# A helical minibinder against a Streptomyces TetR-family regulator

The starting design is a 68-residue minibinder that rests its first and third helices against a TetR-family transcriptional regulator from an unclassified Streptomyces.

Target sequence: MRADKDEGAGAVGRRGGPKAVRGLRSDAARNEERLKAAAAEVFRERGLGAPVDEIAKRAGVSVGTLYHRFGGRERLIDAVVPDALAARLEEVGHWALGQQDAWKGFAGYVERLCDLQASDRSFGEALSGGTPGSRRLTDVCSAQAETARRVVANAHRQGTLREDFTPADLSYVFWFTTAALHATADDDPDAWRRGIAFLLDGLRTRSAAEIQHHGTN

Starting binder sequence: DKEIELGKLHDEQEDAKRAGEPDPELLEKTEALFEEVYGDSDDLEKKEYYQEGLDRHAAAVERHRRRQ

Predicted starting complex, target first:
Amino acid sequence: MRADKDEGAGAVGRRGGPKAVRGLRSDAARNEERLKAAAAEVFRERGLGAPVDEIAKRAGVSVGTLYHRFGGRERLIDAVVPDALAARLEEVGHWALGQQDAWKGFAGYVERLCDLQASDRSFGEALSGGTPGSRRLTDVCSAQAETARRVVANAHRQGTLREDFTPADLSYVFWFTTAALHATADDDPDAWRRGIAFLLDGLRTRSAAEIQHHGTN
Amino acid sequence: DKEIELGKLHDEQEDAKRAGEPDPELLEKTEALFEEVYGDSDDLEKKEYYQEGLDRHAAAVERHRRRQ
Repeated sequence: MRADKDEGAGAVGRRGGPKAVRGLRSDAARNEERLKAAAAEVFRERGLGAPVDEIAKRAGVSVGTLYHRFGGRERLIDAVVPDALAARLEEVGHWALGQQDAWKGFAGYVERLCDLQASDRSFGEALSGGTPGSRRLTDVCSAQAETARRVVANAHRQGTLREDFTPADLSYVFWFTTAALHATADDDPDAWRRGIAFLLDGLRTRSAAEIQHHGTN
Repeated sequence: DKEIELGKLHDEQEDAKRAGEPDPELLEKTEALFEEVYGDSDDLEKKEYYQEGLDRHAAAVERHRRRQ
């Protein structure tokens, strides 16, 4: 019979015994999953500096439980952000490197990375160089740099990207998008899309294409 | 209990640094508690975690002091 921790046995089950130990581990696992889910949401909304007490509140657990399980915000980041960001970066990179038209691959790579940055403040902060004490997140961003080198190299080989643009120059794109997101967050959160279109047009070896207007604003 | 307090101080250090207001008293308090809790500990992962935070905050305190 799968009886929950019956209060009739509660006077005995306060400590000791396999049943009490198993119950405590199950509660700890549920708390950990709630903390991770809440952390992912709060980091997405507020970035990597998100208040720990807001995470605990969202998870329905005490702040003490959070610190006991994780030690602090940086270990929570390590537990929830790197894998999620890595999965998204791998998807974007795979798509970009699979394009026969290397300009389409490069431009789409930039646009999709900026979309990640715009959709999740923790991703945006990580991609802009903010990895406060998370080694796993630093490793994820280093792997993205390798993919960026390949995407840029493909576009250079086809002669569609200006020769003096390097993979490291992608940092400017992320910094400018961060600034645009800040400046327009309340009025036009998609304003960065038009800005990126101007930038991408300027990065062509020849500026033959018109910049698309994203009239969703 | 003291591990929880150390965790809170660690996060406060990061907040102070992020705000551009590194705090020498907070650094000293955190160093003392870190030594009390982890001075003889075999938990290398947690020792490294807290030590790295202390190192980052100490560097920020020193940079801020030099600008004065």

Every structure and outcome described here is computed, and none is measured.

On binder helix 1, Ile4 and Lys8 lie against target Tyr67, while Asp11 hydrogen-bonds to that tyrosine and to the backbone of target Arg73. Binder Asp15 forms a salt bridge with Arg73, and binder His10 and Glu14 sit beside target Glu74. From helix 3, Tyr49 leans on target Glu74 and Arg75, and binder Arg56 pairs with Glu74.

Each round makes one substitution in the parent sequence, meaning the best design so far, and is judged against it.

## Helix 1 along target Tyr67, Arg73 and Glu74

Round 1. Binder Glu14 lies near the like charge of target Glu74. What does Glu14→Tyr do?

Result: The ranking is essentially unchanged, and the parent stays. The tyrosine trades the contact with Glu74 for one with target Arg73. Elsewhere, binder Arg18 gains a salt bridge to target Glu125, but binder Tyr50 loses its hydrogen bond to the backbone of target Gly71, so gains and losses may cancel.

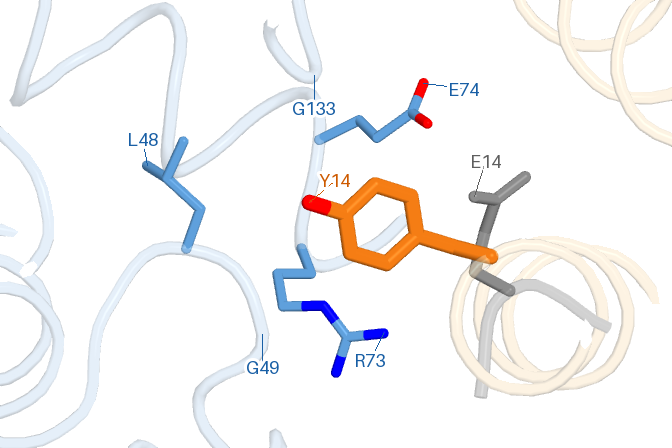
Glu14→Tyr is shown with the old side chain in gray, the new one in orange, and target residues including Arg73 and Glu74 in blue. Dashes in these pictures mark polar contacts in a single prediction; the text follows the consensus of the predictions, so the two can differ.

Round 2. How does Lys8→Ile fare beside target Tyr67?

Result: It ranks level with the parent and is not kept. Both side chains rest on the ring, which suggests that this contact needs only a stretch of hydrocarbon.

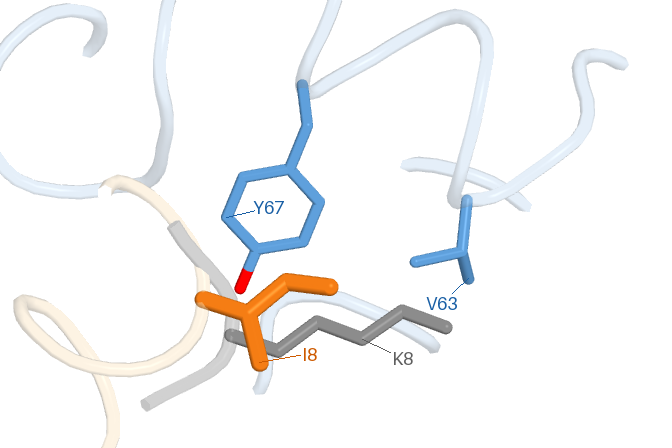
Lys8→Ile is shown with target Val63 and Tyr67.

Round 3. What follows from shortening an acid with Glu14→Asp?

Result: The variant outperforms the parent in silico and is carried forward. Asp14 remains near the charge of target Glu74, but stops pressing against that residue and forms a salt bridge with target Arg73. Binder Arg18 also meets target Gly49. The new charge pair probably outweighs the loss of binder Tyr50's hydrogen bond.

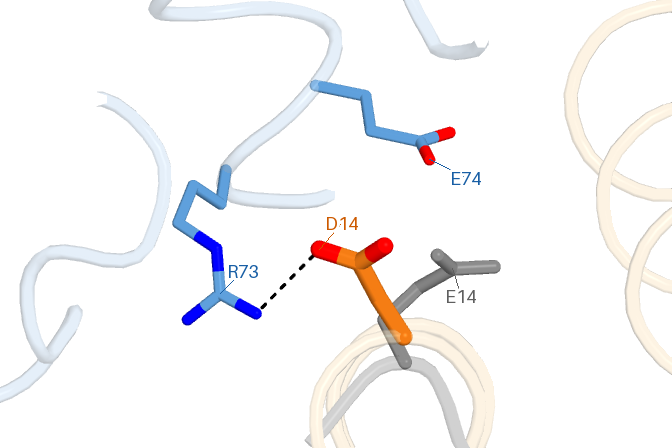
Glu14→Asp is shown with target Arg73 and Glu74.

Round 4. What happens when the neighboring acid becomes aromatic, in Asp15→Tyr?

Result: Predicted affinity is lower, so Asp15 stays. The tyrosine contacts target Pro51 and Arg73 and hydrogen-bonds to the backbone of target Ala50 and Val52. These additions apparently cannot replace the salt bridge to Arg73.

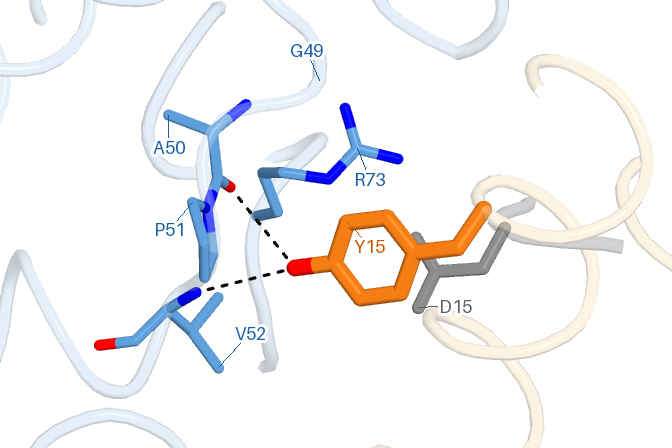
Asp15→Tyr is shown with target Ala50, Pro51, Val52 and Arg73.

## Both helices around target Gly71 to Arg75

Round 5. On helix 3, what is the effect of removing a hydroxyl with Tyr49→Phe?

Result: The calculation has no real preference, and the parent is retained. Phenylalanine covers target Glu74 and Arg75 as tyrosine does, so the ring seems to be the useful part.

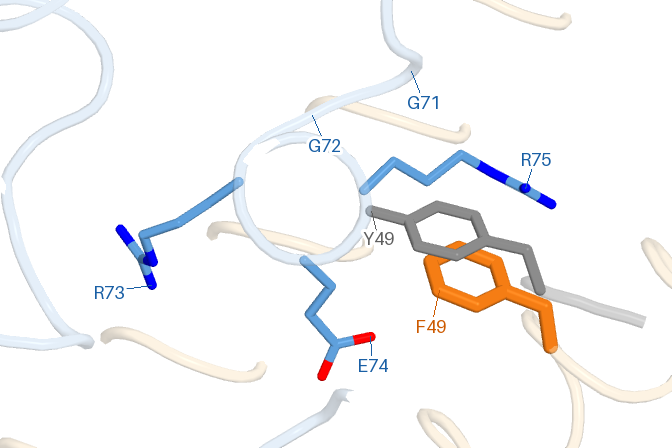
Tyr49→Phe is shown with the target stretch from Gly71 to Arg75.

Round 6. How does the charge reversal Asp14→Lys affect the design?

Result: It ranks far worse and is discarded. The binder can no longer be placed reliably, so there are no new contacts to interpret. A likely cause is that a positive side chain now faces target Arg73 where an acid paired with it.

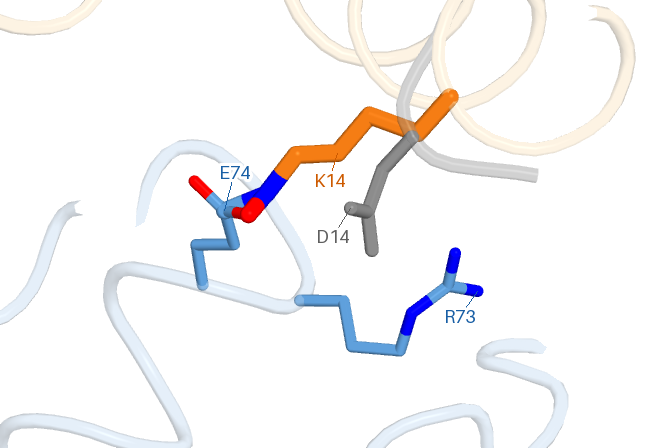
Asp14→Lys is shown with target Arg73 and Glu74.

Round 7. Binder Tyr50 only grazes target Gly71 in this parent. What does Tyr50→Ser change?

Result: Predicted affinity is about the same, and Tyr50 remains. Serine makes no lasting contact, but there is little to lose. Binder Tyr49 picks up a hydrogen bond to target Asp78 while binder His10 lets go of target Glu74, perhaps an even exchange.

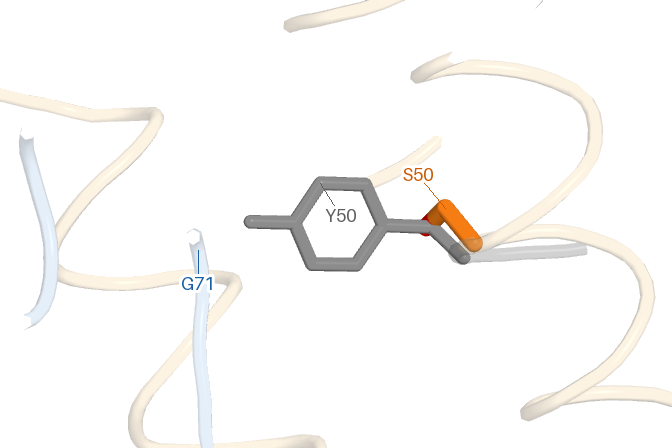
Tyr50→Ser is shown with target Gly71.

Round 8. What comes of swapping charge for bulk on helix 3 with Arg56→Trp?

Result: The two designs rank alike, so the parent stands. Arginine pairs with target Glu74 and touches target Pro132, whereas tryptophan finds no stable partner, and binder His10 also loses hold of Glu74. Binder Asp14 is no longer close to that like charge, which may offset the losses.

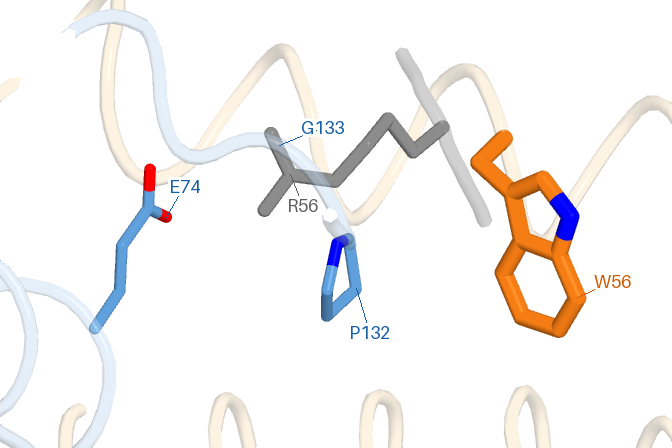
Arg56→Trp is shown with target Glu74, Pro132 and Gly133.

Round 9. Asp15→Glu keeps the charge and adds a methylene group. How does it rank?

Result: It is strongly disfavored by the calculation and is dropped. Aspartate pairs with target Arg73, but with glutamate no dependable binding arrangement emerges. Charge alone appears insufficient here, and the reach of the carboxylate probably matters too.

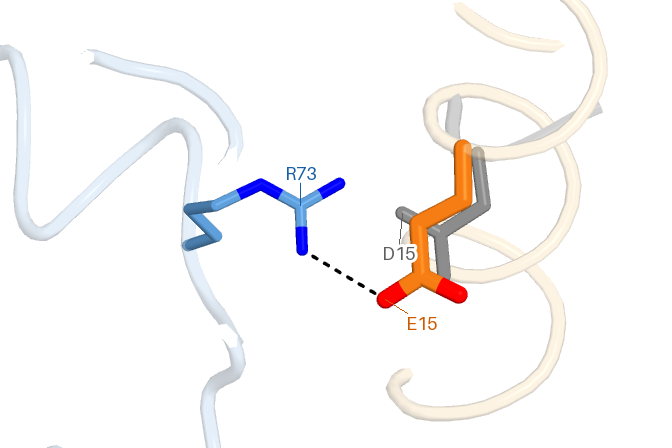
Asp15→Glu is shown with target Arg73.

Round 10. Gly7 on binder helix 1 lightly brushes target Tyr67 and Gly71. What does Gly7→Phe do?

Result: The variant underperforms in silico by a wide margin, and glycine stays. The ring lies against both target residues, while binder Asp11 loses contact with target Gly72. The contacts do not fully explain so large a drop, though the added bulk may keep the helix from seating closely.

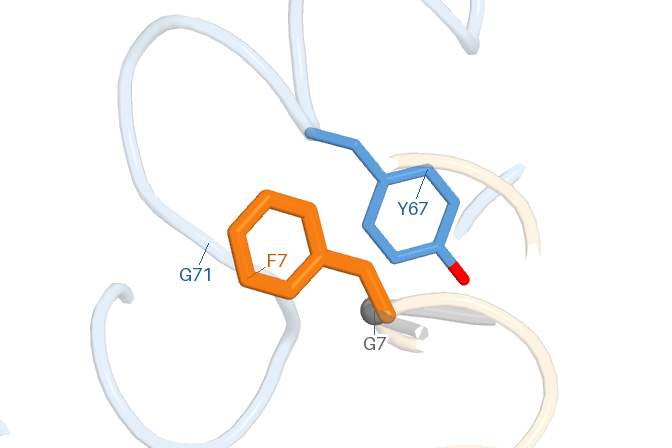
Gly7→Phe is shown with target Tyr67 and Gly71.

Round 11. How does a neutral, polar side chain fare in Asp15→Gln?

Result: Predicted affinity is much lower, and the parent is kept. The modelled binder has no well-defined position on the target. An amide can hydrogen-bond but cannot form aspartate's salt bridge to target Arg73, and glutamine's extra length may also count against it.

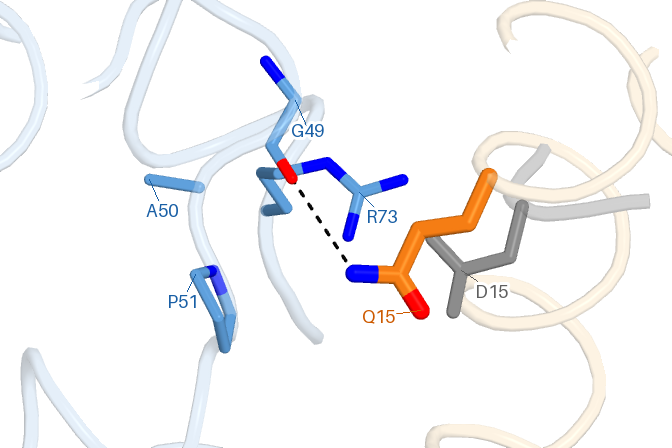
Asp15→Gln is shown with target Gly49, Ala50, Pro51 and Arg73.

Round 12. What about a nonpolar side chain of similar shape to aspartate, in Asp15→Leu?

Result: This also ranks far worse and is set aside. Leucine touches target Gly49 and Arg73, but the salt bridge is gone, as is binder Asp11's contact with target Gly72. Taken together, the variants at position 15 suggest a need for both negative charge and short reach.

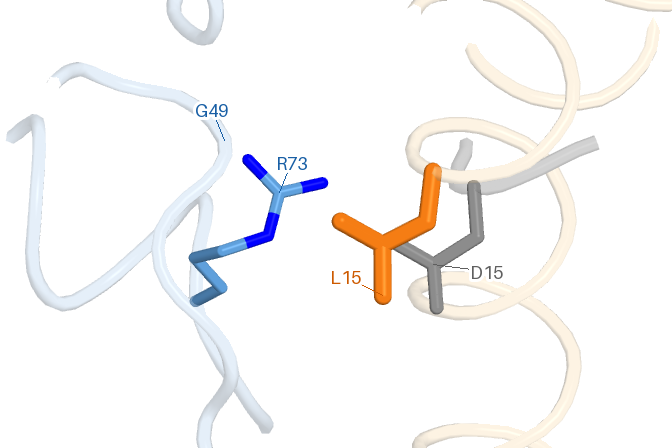
Asp15→Leu is shown with target Gly49 and Arg73.

## The flanks at target His68 and Glu74

Round 13. Lys46 on binder helix 3 has no persistent target contact in this parent. What is the effect of Lys46→Arg?

Result: The substitution is favored by the calculation and joins the parent sequence. Arginine hydrogen-bonds to the backbone of target His68, despite approaching the like charge of target Arg75. Binder Tyr49 now reaches target Gly71, and binder Tyr50 regains its bond to that backbone. The guanidinium group, a good donor to carbonyl oxygens, may help seat the helix.

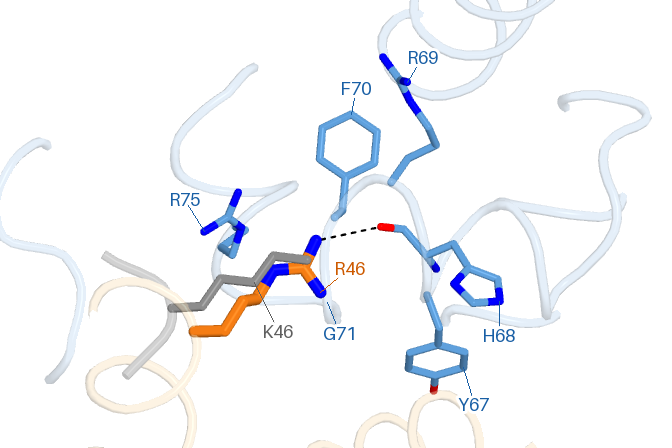
Lys46→Arg is shown with target His68, Arg69, Gly71 and Arg75.

Round 14. Farther along that helix, how does Arg56→Asn compare?

Result: It ranks worse, so Arg56 is retained. The short, neutral asparagine gives up the salt bridge to target Glu74, and binder His10 loses its hydrogen bond there. Tryptophan loses these too without penalty, though in a different parent, so the salt bridge alone does not explain the outcome.

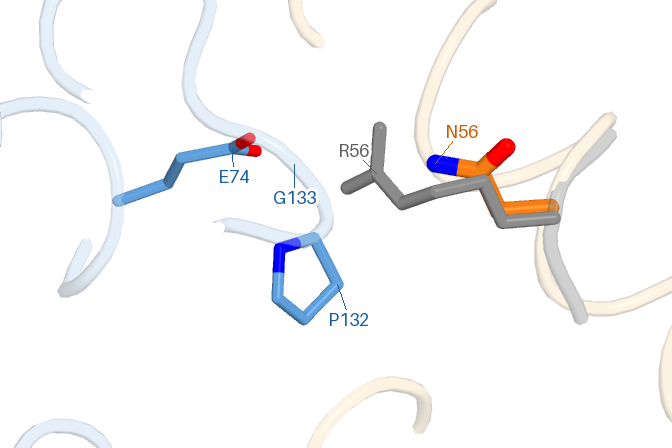
Arg56→Asn is shown with target Glu74, Pro132 and Gly133.

Round 15. Near the start of helix 1, what does trimming a carbon with Ile4→Val do?

Result: Predicted affinity is higher, and the variant becomes the parent sequence. Valine keeps isoleucine's contacts with target Gly64 and Tyr67 and adds target His68. The smaller branched side chain plausibly lets this end of the helix fit more snugly.

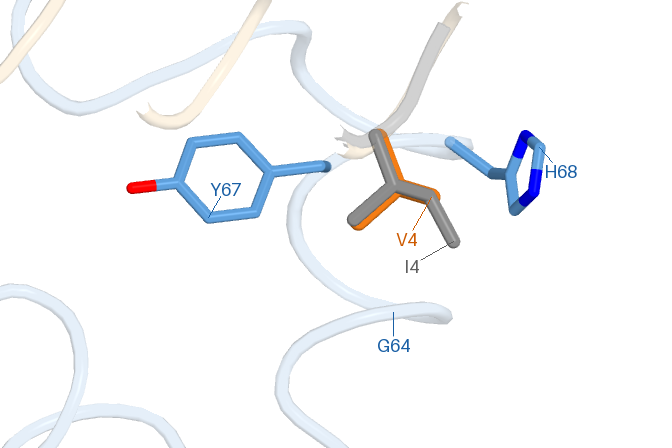
Ile4→Val is shown with target Gly64, Tyr67 and His68.

Round 16. What happens when Tyr49→Lys places a positive charge near target Glu74 and Arg75?

Result: It underperforms the parent in silico and is not adopted. Tyrosine spreads across target Gly71, Glu74 and Arg75, while lysine only skims Arg75 and forms no salt bridge with Glu74. Since phenylalanine is tolerated, the loss of the broad ring is the likely cost.

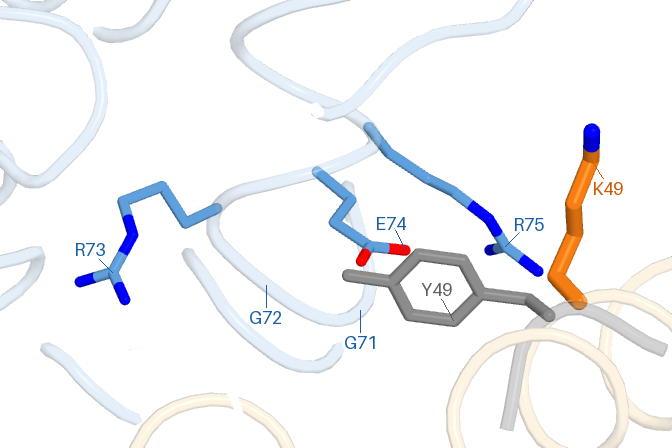
Tyr49→Lys is shown with the target stretch from Gly71 to Arg75.

## The interface as a whole

The best design combines Glu14→Asp, Lys46→Arg and Ile4→Val. It ranks far better than the starting design, and its interface is predicted with confidence.

Final binder sequence: DKEVELGKLHDEQDDAKRAGEPDPELLEKTEALFEEVYGDSDDLERKEYYQEGLDRHAAAVERHRRRQ

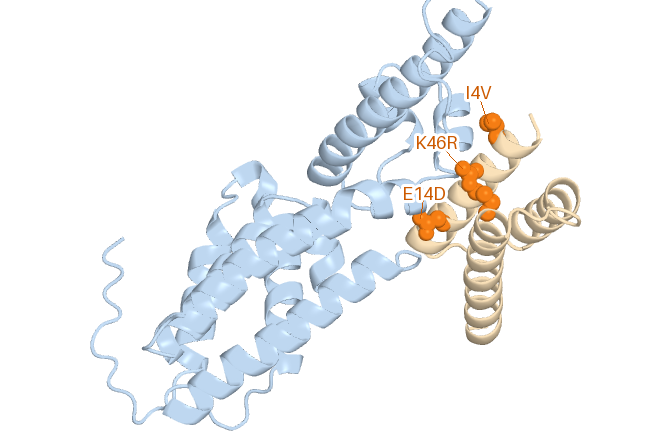
The final complex is shown with the target in pale blue, the binder in pale orange, and the changed side chains Val4, Asp14 and Arg46 as orange spheres.

The predictions favor a binder that meets target Arg73 with short acids. Binder Asp14 and Asp15 form salt bridges with it, while binder Asp11 hydrogen-bonds to its backbone and to target Tyr67. Along target Tyr67 and His68, they favor a compact helix face, with valine at binder position 4 and glycine at 7.

On helix 3, the calculations prefer arginine at 46 to reach the target backbone and an aromatic ring at 49 to cover target Glu74 and Arg75. Arginine at 56 pairs with Glu74, although tryptophan is tolerated in an earlier parent. Binder positions 8 and 50 each accept the one alternative tried.

The predictions argue most strongly against a positive charge at binder position 14, a bulky ring at 7, and replacing Asp15, even with glutamate. Lysine at 49 and asparagine at 56 are also disfavored. On this surface, a well-placed charge and a close fit appear to count for more than extra contact from a larger side chain.